The target is a CarD-like/TRCF RNAP-interacting domain-containing protein from Chloroflexota. Its binding site spans strands, loops and a short helical stretch, and the binder is a nanobody, numbered sequentially along its chain.

Target sequence: MSNTLSPMVKPPISIDFKRGDIVNALGQIGVVVDILQSTETNNICLYVRFVHNLGNARPYDMLELAPGRMLGVDKWTRATRGDLEQAIAKRRVRLDQEIDDLLNIVG

Starting nanobody: EVQLVESGGGLVQPGGSLRLSCAASGGTLSDYPTGWFRQAPGKEREFVAAISGDGDTTAYADSVKGRFTISADNSKNTAYLQMNSLKPEDTAVYYCAKENDRDTADWGQGTLVTVSS

Initially, the nanobody's CDR1 meets target Asp61 and Glu64, CDR2 reaches Arg58, Tyr60 and Leu71, and CDR3 lies against Leu5, Arg69 and Met70. All structures and binding outcomes here are computed, not measured. Each step makes changes to the nanobody's parent sequence, the best so far, and only improvements carry forward.

Problem 1. If I introduce Ser30→Phe/Glu99→Asp, does predicted binding go down?

Solution. Yes, it drops sharply, and no reliable pose emerges. Ser30 in CDR1 has no stable contact to lose, but Glu99 in CDR3 forms a salt bridge with target Arg69 and hydrogen-bonds to Met70's backbone. Aspartate keeps the charge but may be too short.

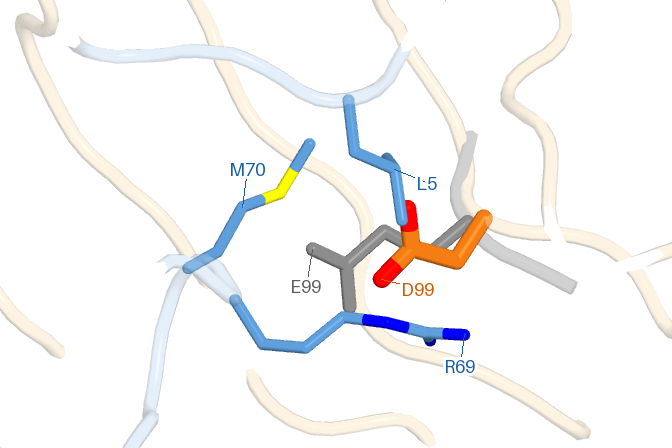
Glu99→Asp overlaid on the parent's pose near target Leu5, Arg69 and Met70, with the old side chain gray, the new orange and target residues blue. These views use one predicted model apiece and draw its polar contacts as dashes; some don't hold up in repeat predictions, and the text doesn't count them.

Problem 2. Does Thr34→Gly/Asp103→Trp weaken the modelled interaction?

Solution. Yes, it weakens it, leaving the pose uncertain. In the parent, Thr34 only grazes target Met70, and Asp103 grazes Thr4 and Arg69. Such faint contacts do not explain the decline.

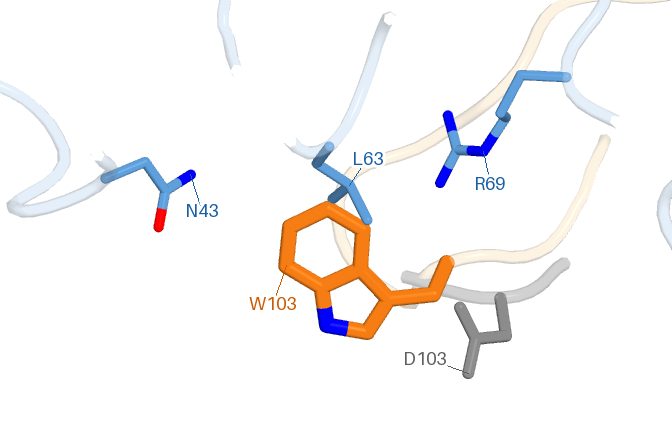
Asp103→Trp overlaid on the parent's pose near target Asn43, Leu63 and Arg69.

Problem 3. Is Tyr32→Asn/Thr34→Val likely to hurt the predicted interaction?

Solution. Yes, it likely does, and the nanobody cannot be placed confidently. Tyr32 in CDR1 both rests on target Asp61 and hydrogen-bonds to it, which the smaller asparagine may not manage. Valine also removes a hydroxyl near target Met70.

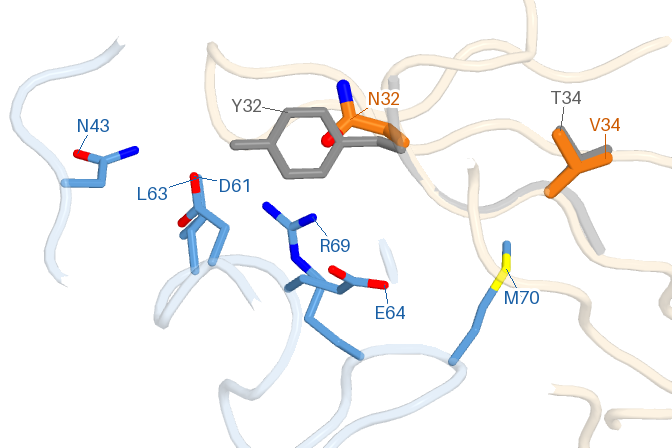
Tyr32→Asn/Thr34→Val overlaid on the parent's pose near target Asp61, Glu64 and Met70.

Problem 4. Where does Tyr32→Gly/Asp103→Asn land relative to the parent sequence?

Solution. Below it in the prediction, without a dependable pose. Glycine has neither ring nor hydroxyl to offer target Asp61, while asparagine removes a negative charge near target Arg69. Either could matter.

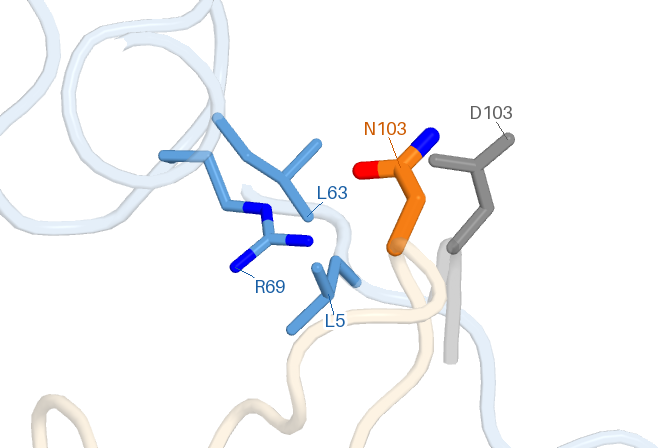
Asp103→Asn overlaid on the parent's pose near target Leu5, Leu63 and Arg69.

Problem 5. Should I worry about Pro33→Arg/Ala50→Phe?

Solution. Yes, binding is predicted to worsen greatly, with no convincing pose. The parent's Pro33 nestles against target Glu64, Met70 and Leu71, and its Ala50 against Met70. Larger side chains may crowd this mostly nonpolar patch.

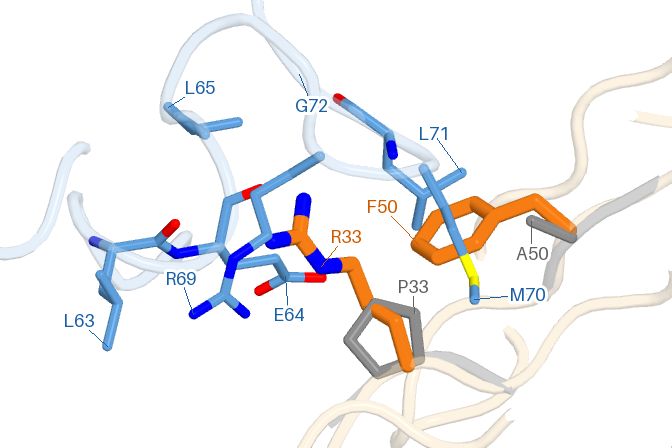
Pro33→Arg/Ala50→Phe overlaid on the parent's pose near target Glu64, Met70 and Leu71.

Problem 6. With Gly35→Pro/Ile51→Tyr, does predicted binding fall?

Solution. Yes, it falls, and the pose is unresolved. Gly35 and Ile51 merely brush target Met70 and Leu71, respectively. A rigid proline or bulky tyrosine might instead disturb the nanobody's own fold.

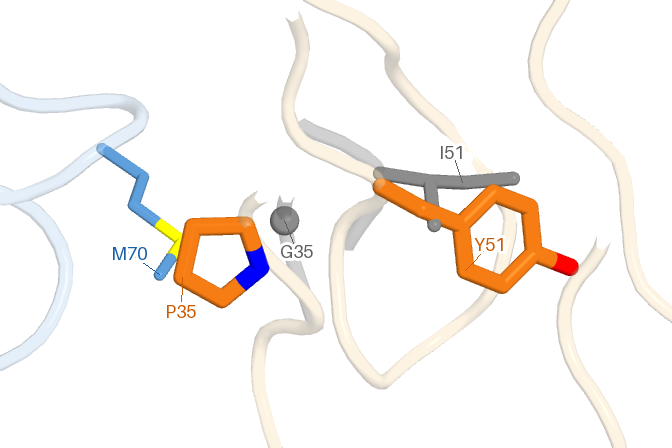
Gly35→Pro/Ile51→Tyr overlaid on the parent's pose near target Met70.

Problem 7. Does Glu99→Arg/Asp101→Asn loosen the computed interaction?

Solution. Yes, severely, and no trustworthy pose remains. Reversing the charge of Glu99 would replace its salt bridge to target Arg69 with repulsion. That seems the likelier cause, since Asp101 hardly reaches target Leu63.

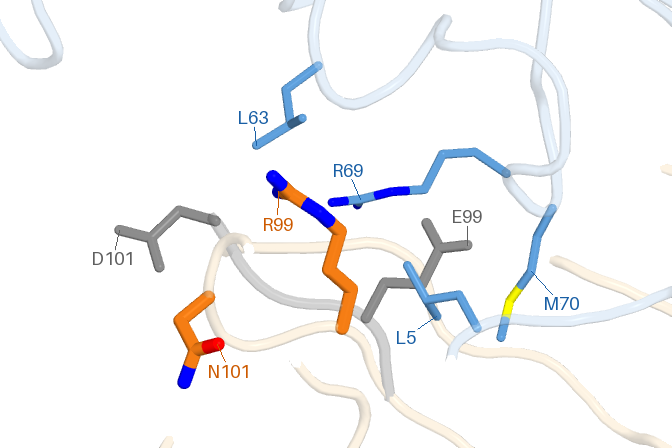
Glu99→Arg/Asp101→Asn overlaid on the parent's pose near target Leu63, Arg69 and Met70.

Problem 8. Is Asp54→Trp/Thr57→Ile likely to harm predicted binding?

Solution. No, it should help greatly, and this becomes the parent sequence. In CDR2, Trp54 lies against target Arg58, replacing aspartate's salt bridge. Thr57 hydrogen-bonded to target Tyr60 and touched Leu71, whereas Ile57 settles among Ala25, Phe50, Tyr60, Leu71 and Trp76.

The nanobody's Ser52 loses its hydrogen bond to target Arg58, but its Asp56 gains contact with target Phe50 and a backbone hydrogen bond to His52. Burying nonpolar surface appears to outweigh the lost polar bonds, though neither change is tested alone.

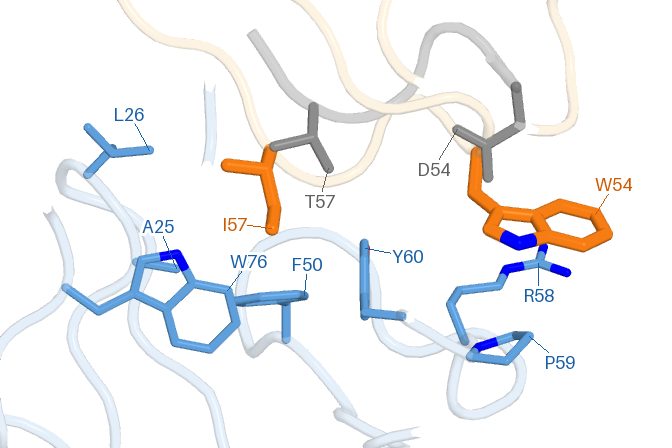
Asp54→Trp/Thr57→Ile with target Ala25, Phe50, Arg58, Tyr60 and Trp76.

Problem 9. Where does Ser30→Phe/Asp103→Trp stand against the new parent sequence?

Solution. Below it, by prediction. Phe30 finds no lasting contact. Trp103, unlike the peripheral aspartate, spreads over target Met8, Lys10, Pro11, Leu63, Ala66 and Arg69. However, the nanobody's Tyr32 loses target Asp61, and its Asp56 shifts from target Phe50 to Tyr60. The added packing may come at the expense of more useful contacts.

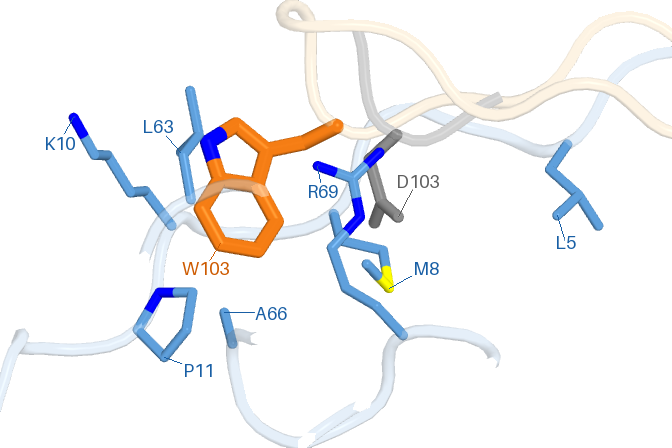
Asp103→Trp with target Met8, Lys10, Pro11, Leu63 and Arg69.

Problem 10. Is Ala50→Phe/Asp56→Tyr cause for concern?

Solution. Yes, binding is predicted to be much worse. The new Phe50 adds contact with target Leu26. Tyr56 hydrogen-bonds to target Arg58 but gives up aspartate's bonds to Asn53 and Tyr60. The nanobody's Ile57 also loses target Trp76, and its Thr58 loses target Gln28, suggesting that the added bulk displaces CDR2.

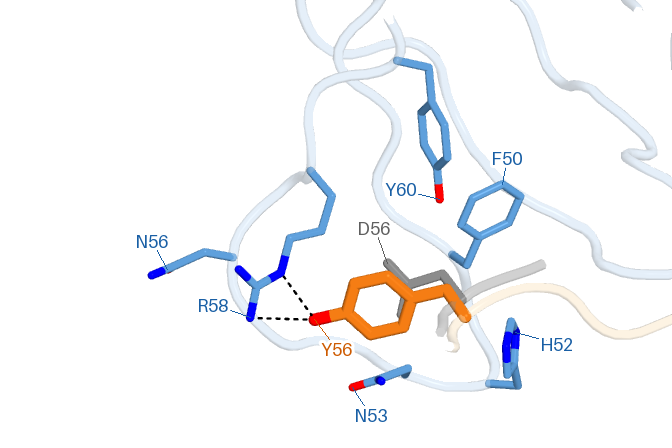
Asp56→Tyr with target Phe50, His52, Asn53, Arg58 and Tyr60.

Problem 11. If I make Gly35→Arg/Ile51→His, does predicted binding go down?

Solution. Yes, steeply, with no credible pose. Neither original residue does more than skim the target. Arginine would bring bulk and charge beside target Met70, and histidine may suit the nanobody's fold less well than isoleucine.

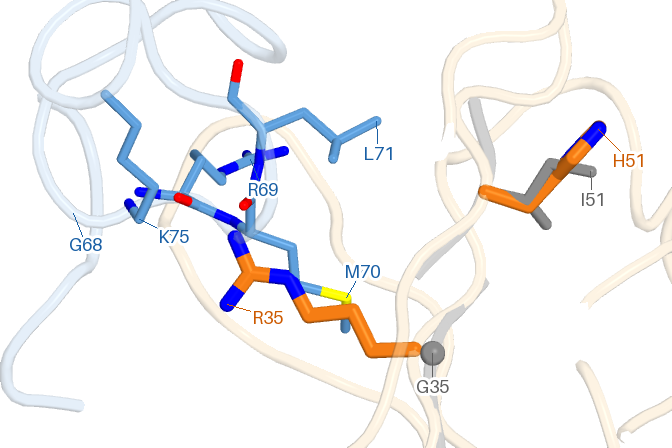
Gly35→Arg/Ile51→His overlaid on the parent's pose near target Arg69, Met70 and Leu71.

Problem 12. Does Pro33→Leu/Ile51→Gly weaken the modelled interaction?

Solution. Yes, substantially, and the nanobody docks differently. Pro33 sat against target Glu64 and Leu71, but Leu33 meets Leu26, Gln28 and Met70, while Gly51 has no steady partner. The original residues may help shape the loops for the parent's pose.

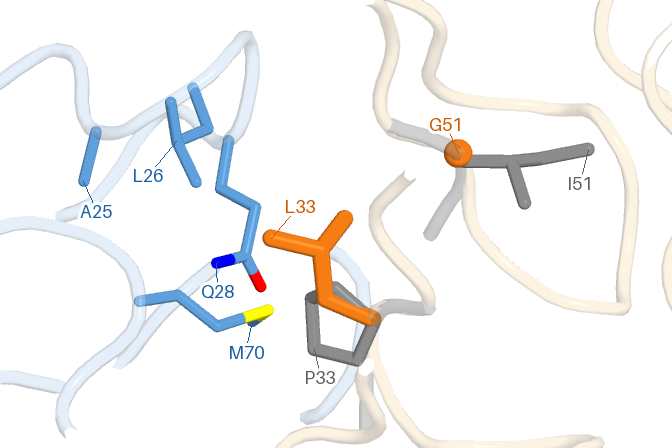
Pro33→Leu/Ile51→Gly with target Leu26, Gln28 and Met70, the parent overlaid on the new pose.

Problem 13. Would Ser52→Ile/Asp56→Tyr hurt the predicted interaction?

Solution. Yes, badly, and the placement becomes uncertain. Ser52 sits at the edge of contact with target Tyr60, Glu64 and Leu71, where isoleucine may not fit. Tyrosine again removes the carboxylate that bonds to target Asn53 and Tyr60.

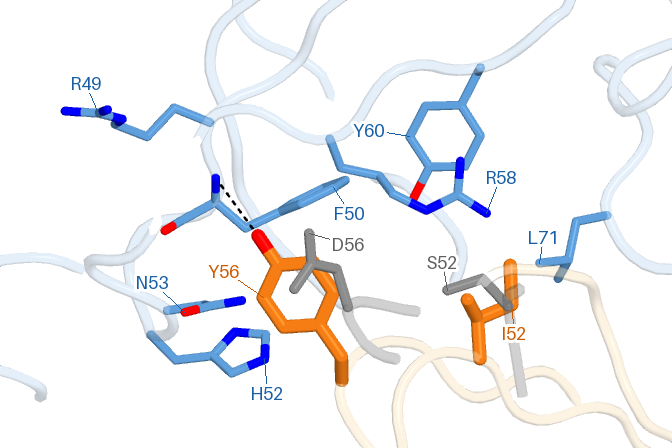
Ser52→Ile/Asp56→Tyr with target Phe50, Asn53, Tyr60 and Leu71.

Problem 14. Where does Leu29→Phe/Asp31→Arg land relative to the parent sequence?

Solution. Above it in the prediction, so both changes are kept. Position 29 makes no stable target contact with either residue, and position 31 still only grazes target Glu64. Elsewhere, the nanobody's Trp54 gains packing against target Tyr60 and a hydrogen bond to Pro59's backbone. The benefit may be indirect, through CDR1's shape or a more favorable charge near that glutamate.

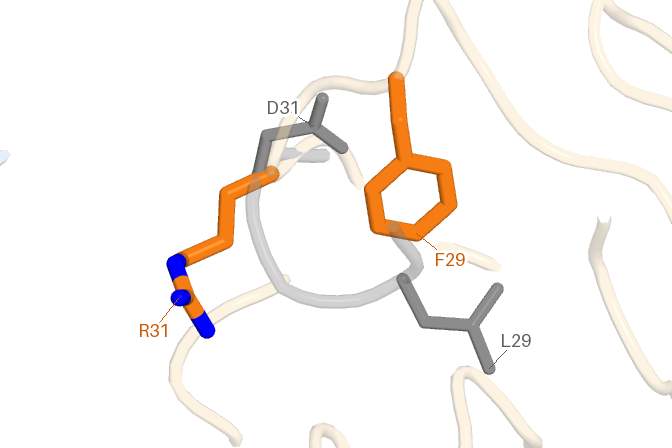
Leu29→Phe/Asp31→Arg, with no target residue near enough to be drawn.

Problem 15. Should I worry about Ala50→Glu/Ala97→Ile?

Solution. Yes, predicted binding deteriorates sharply, and no pose is well supported. Ala50 touches target Met70 and Leu71, a greasy surface ill suited to glutamate's charge. Isoleucine adds bulk where Ala97 just reaches that same methionine.

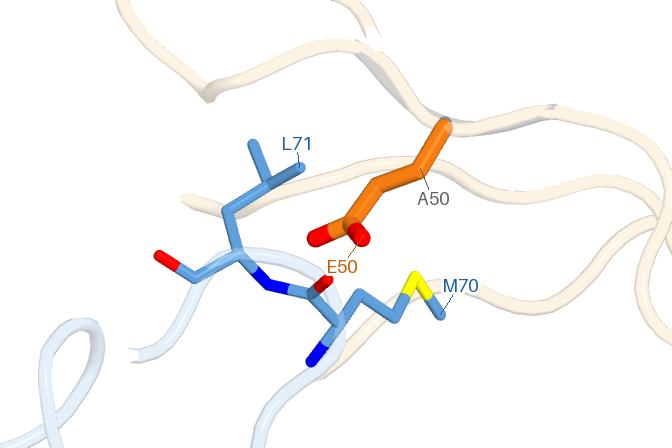
Ala50→Glu overlaid on the parent's pose near target Met70 and Leu71.

Problem 16. With Thr58→Gln/Ala105→Leu, does predicted binding drop?

Solution. Yes, by a wide margin. Gln58 retains the backbone hydrogen bond to target Gln28 but loses threonine's side-chain bond. Leu105 gives up alanine's backbone bond to target Asn3 and its packing on Leu5, only skimming Met70. The nanobody's Tyr32 also loses target Asp61, so the cost is probably spread across the interface.

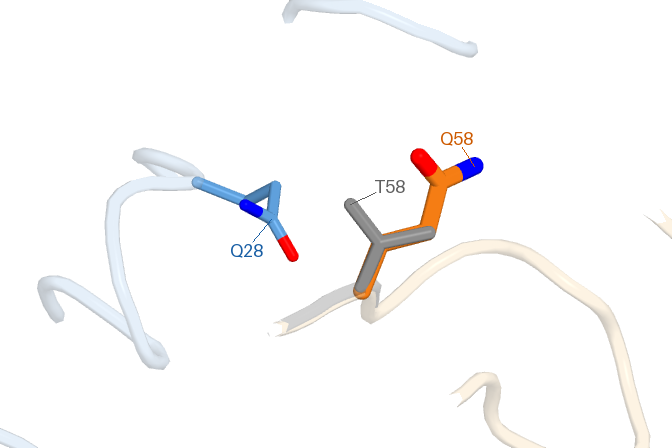
Thr58→Gln with target Gln28.

Problem 17. Does Tyr32→Arg/Glu99→Asp weaken the computed interaction?

Solution. Yes, markedly. Arg32 forms a salt bridge with target Asp61 but lacks tyrosine's packing against Asp61, Leu63 and Glu64. Asp99 still touches target Arg69 and bonds to Met70's backbone, yet loses the salt bridge to Arg69. The new charge pair apparently cannot repay these losses.

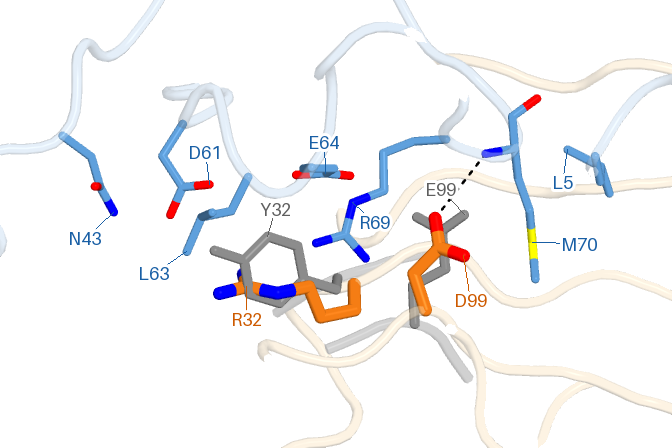
Tyr32→Arg/Glu99→Asp with target Asp61, Leu63, Glu64, Arg69 and Met70.

Problem 18. Is Ile51→Tyr/Ile57→Ala likely to hurt predicted binding?

Solution. Yes, considerably, with no reliable pose. Alanine would leave much of Ile57's hydrophobic pocket, around target Phe50, Tyr60 and Trp76, unfilled. Tyr51 may contribute too, since every variant replacing the nanobody's Ile51 fares worse.

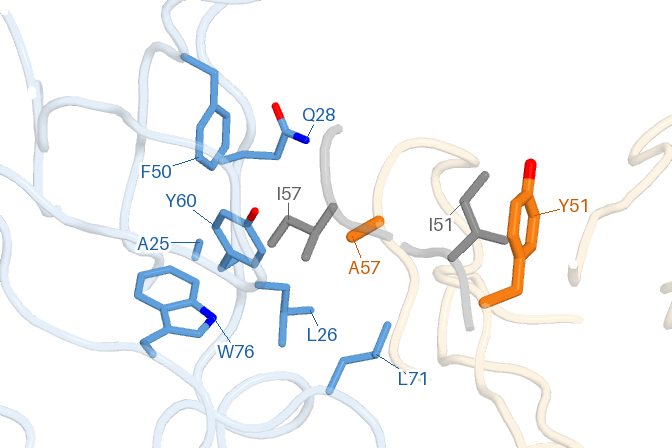
Ile51→Tyr/Ile57→Ala overlaid on the parent's pose near target Phe50, Tyr60, Leu71 and Trp76.

The best design comes from step 14 and carries Leu29→Phe/Asp31→Arg/Asp54→Trp/Thr57→Ile. It is predicted to bind far better than the start, with moderate confidence in its interface.

Final sequence: EVQLVESGGGLVQPGGSLRLSCAASGGTFSRYPTGWFRQAPGKEREFVAAISGWGDITAYADSVKGRFTISADNSKNTAYLQMNSLKPEDTAVYYCAKENDRDTADWGQGTLVTVSS

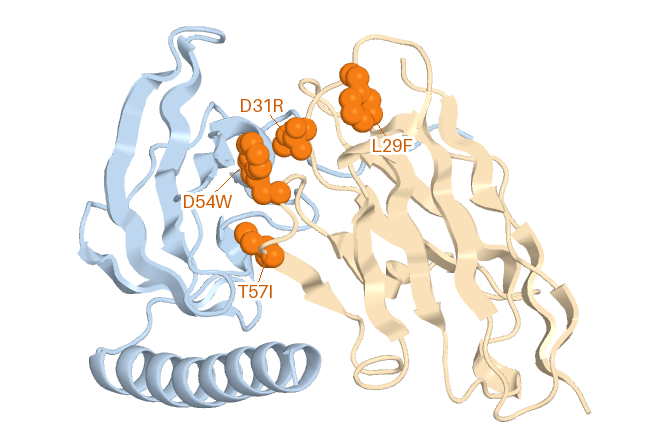
The final complex, with the target pale blue, the nanobody pale orange and the changed side chains as orange spheres.

Because changes come in pairs, preferences at single positions remain inferences. The predictions favor a hydrophobic CDR2: Ile57 filling the pocket formed by target Ala25, Leu26, Phe50, Tyr60, Leu71 and Trp76, and aromatic Trp54 covering target Arg58 through Tyr60. Alongside these, they favor compact hydrogen-bonding residues, with Asp56 facing target Asn53 and Tyr60, and Thr58 facing target Gln28.

Elsewhere on the nanobody, they favor Tyr32's ring and hydroxyl at target Asp61, Glu99's reach and negative charge at target Arg69, and a small Ala105 beside target Asn3 and Leu5. Phe29 and Arg31 are favored together, despite little direct contact.

The predictions argue against bulk or charge at nanobody positions 33, 35 and 50, near target Met70 and Leu71, against replacing Ile51, and against gaining new contacts at the cost of these established ones.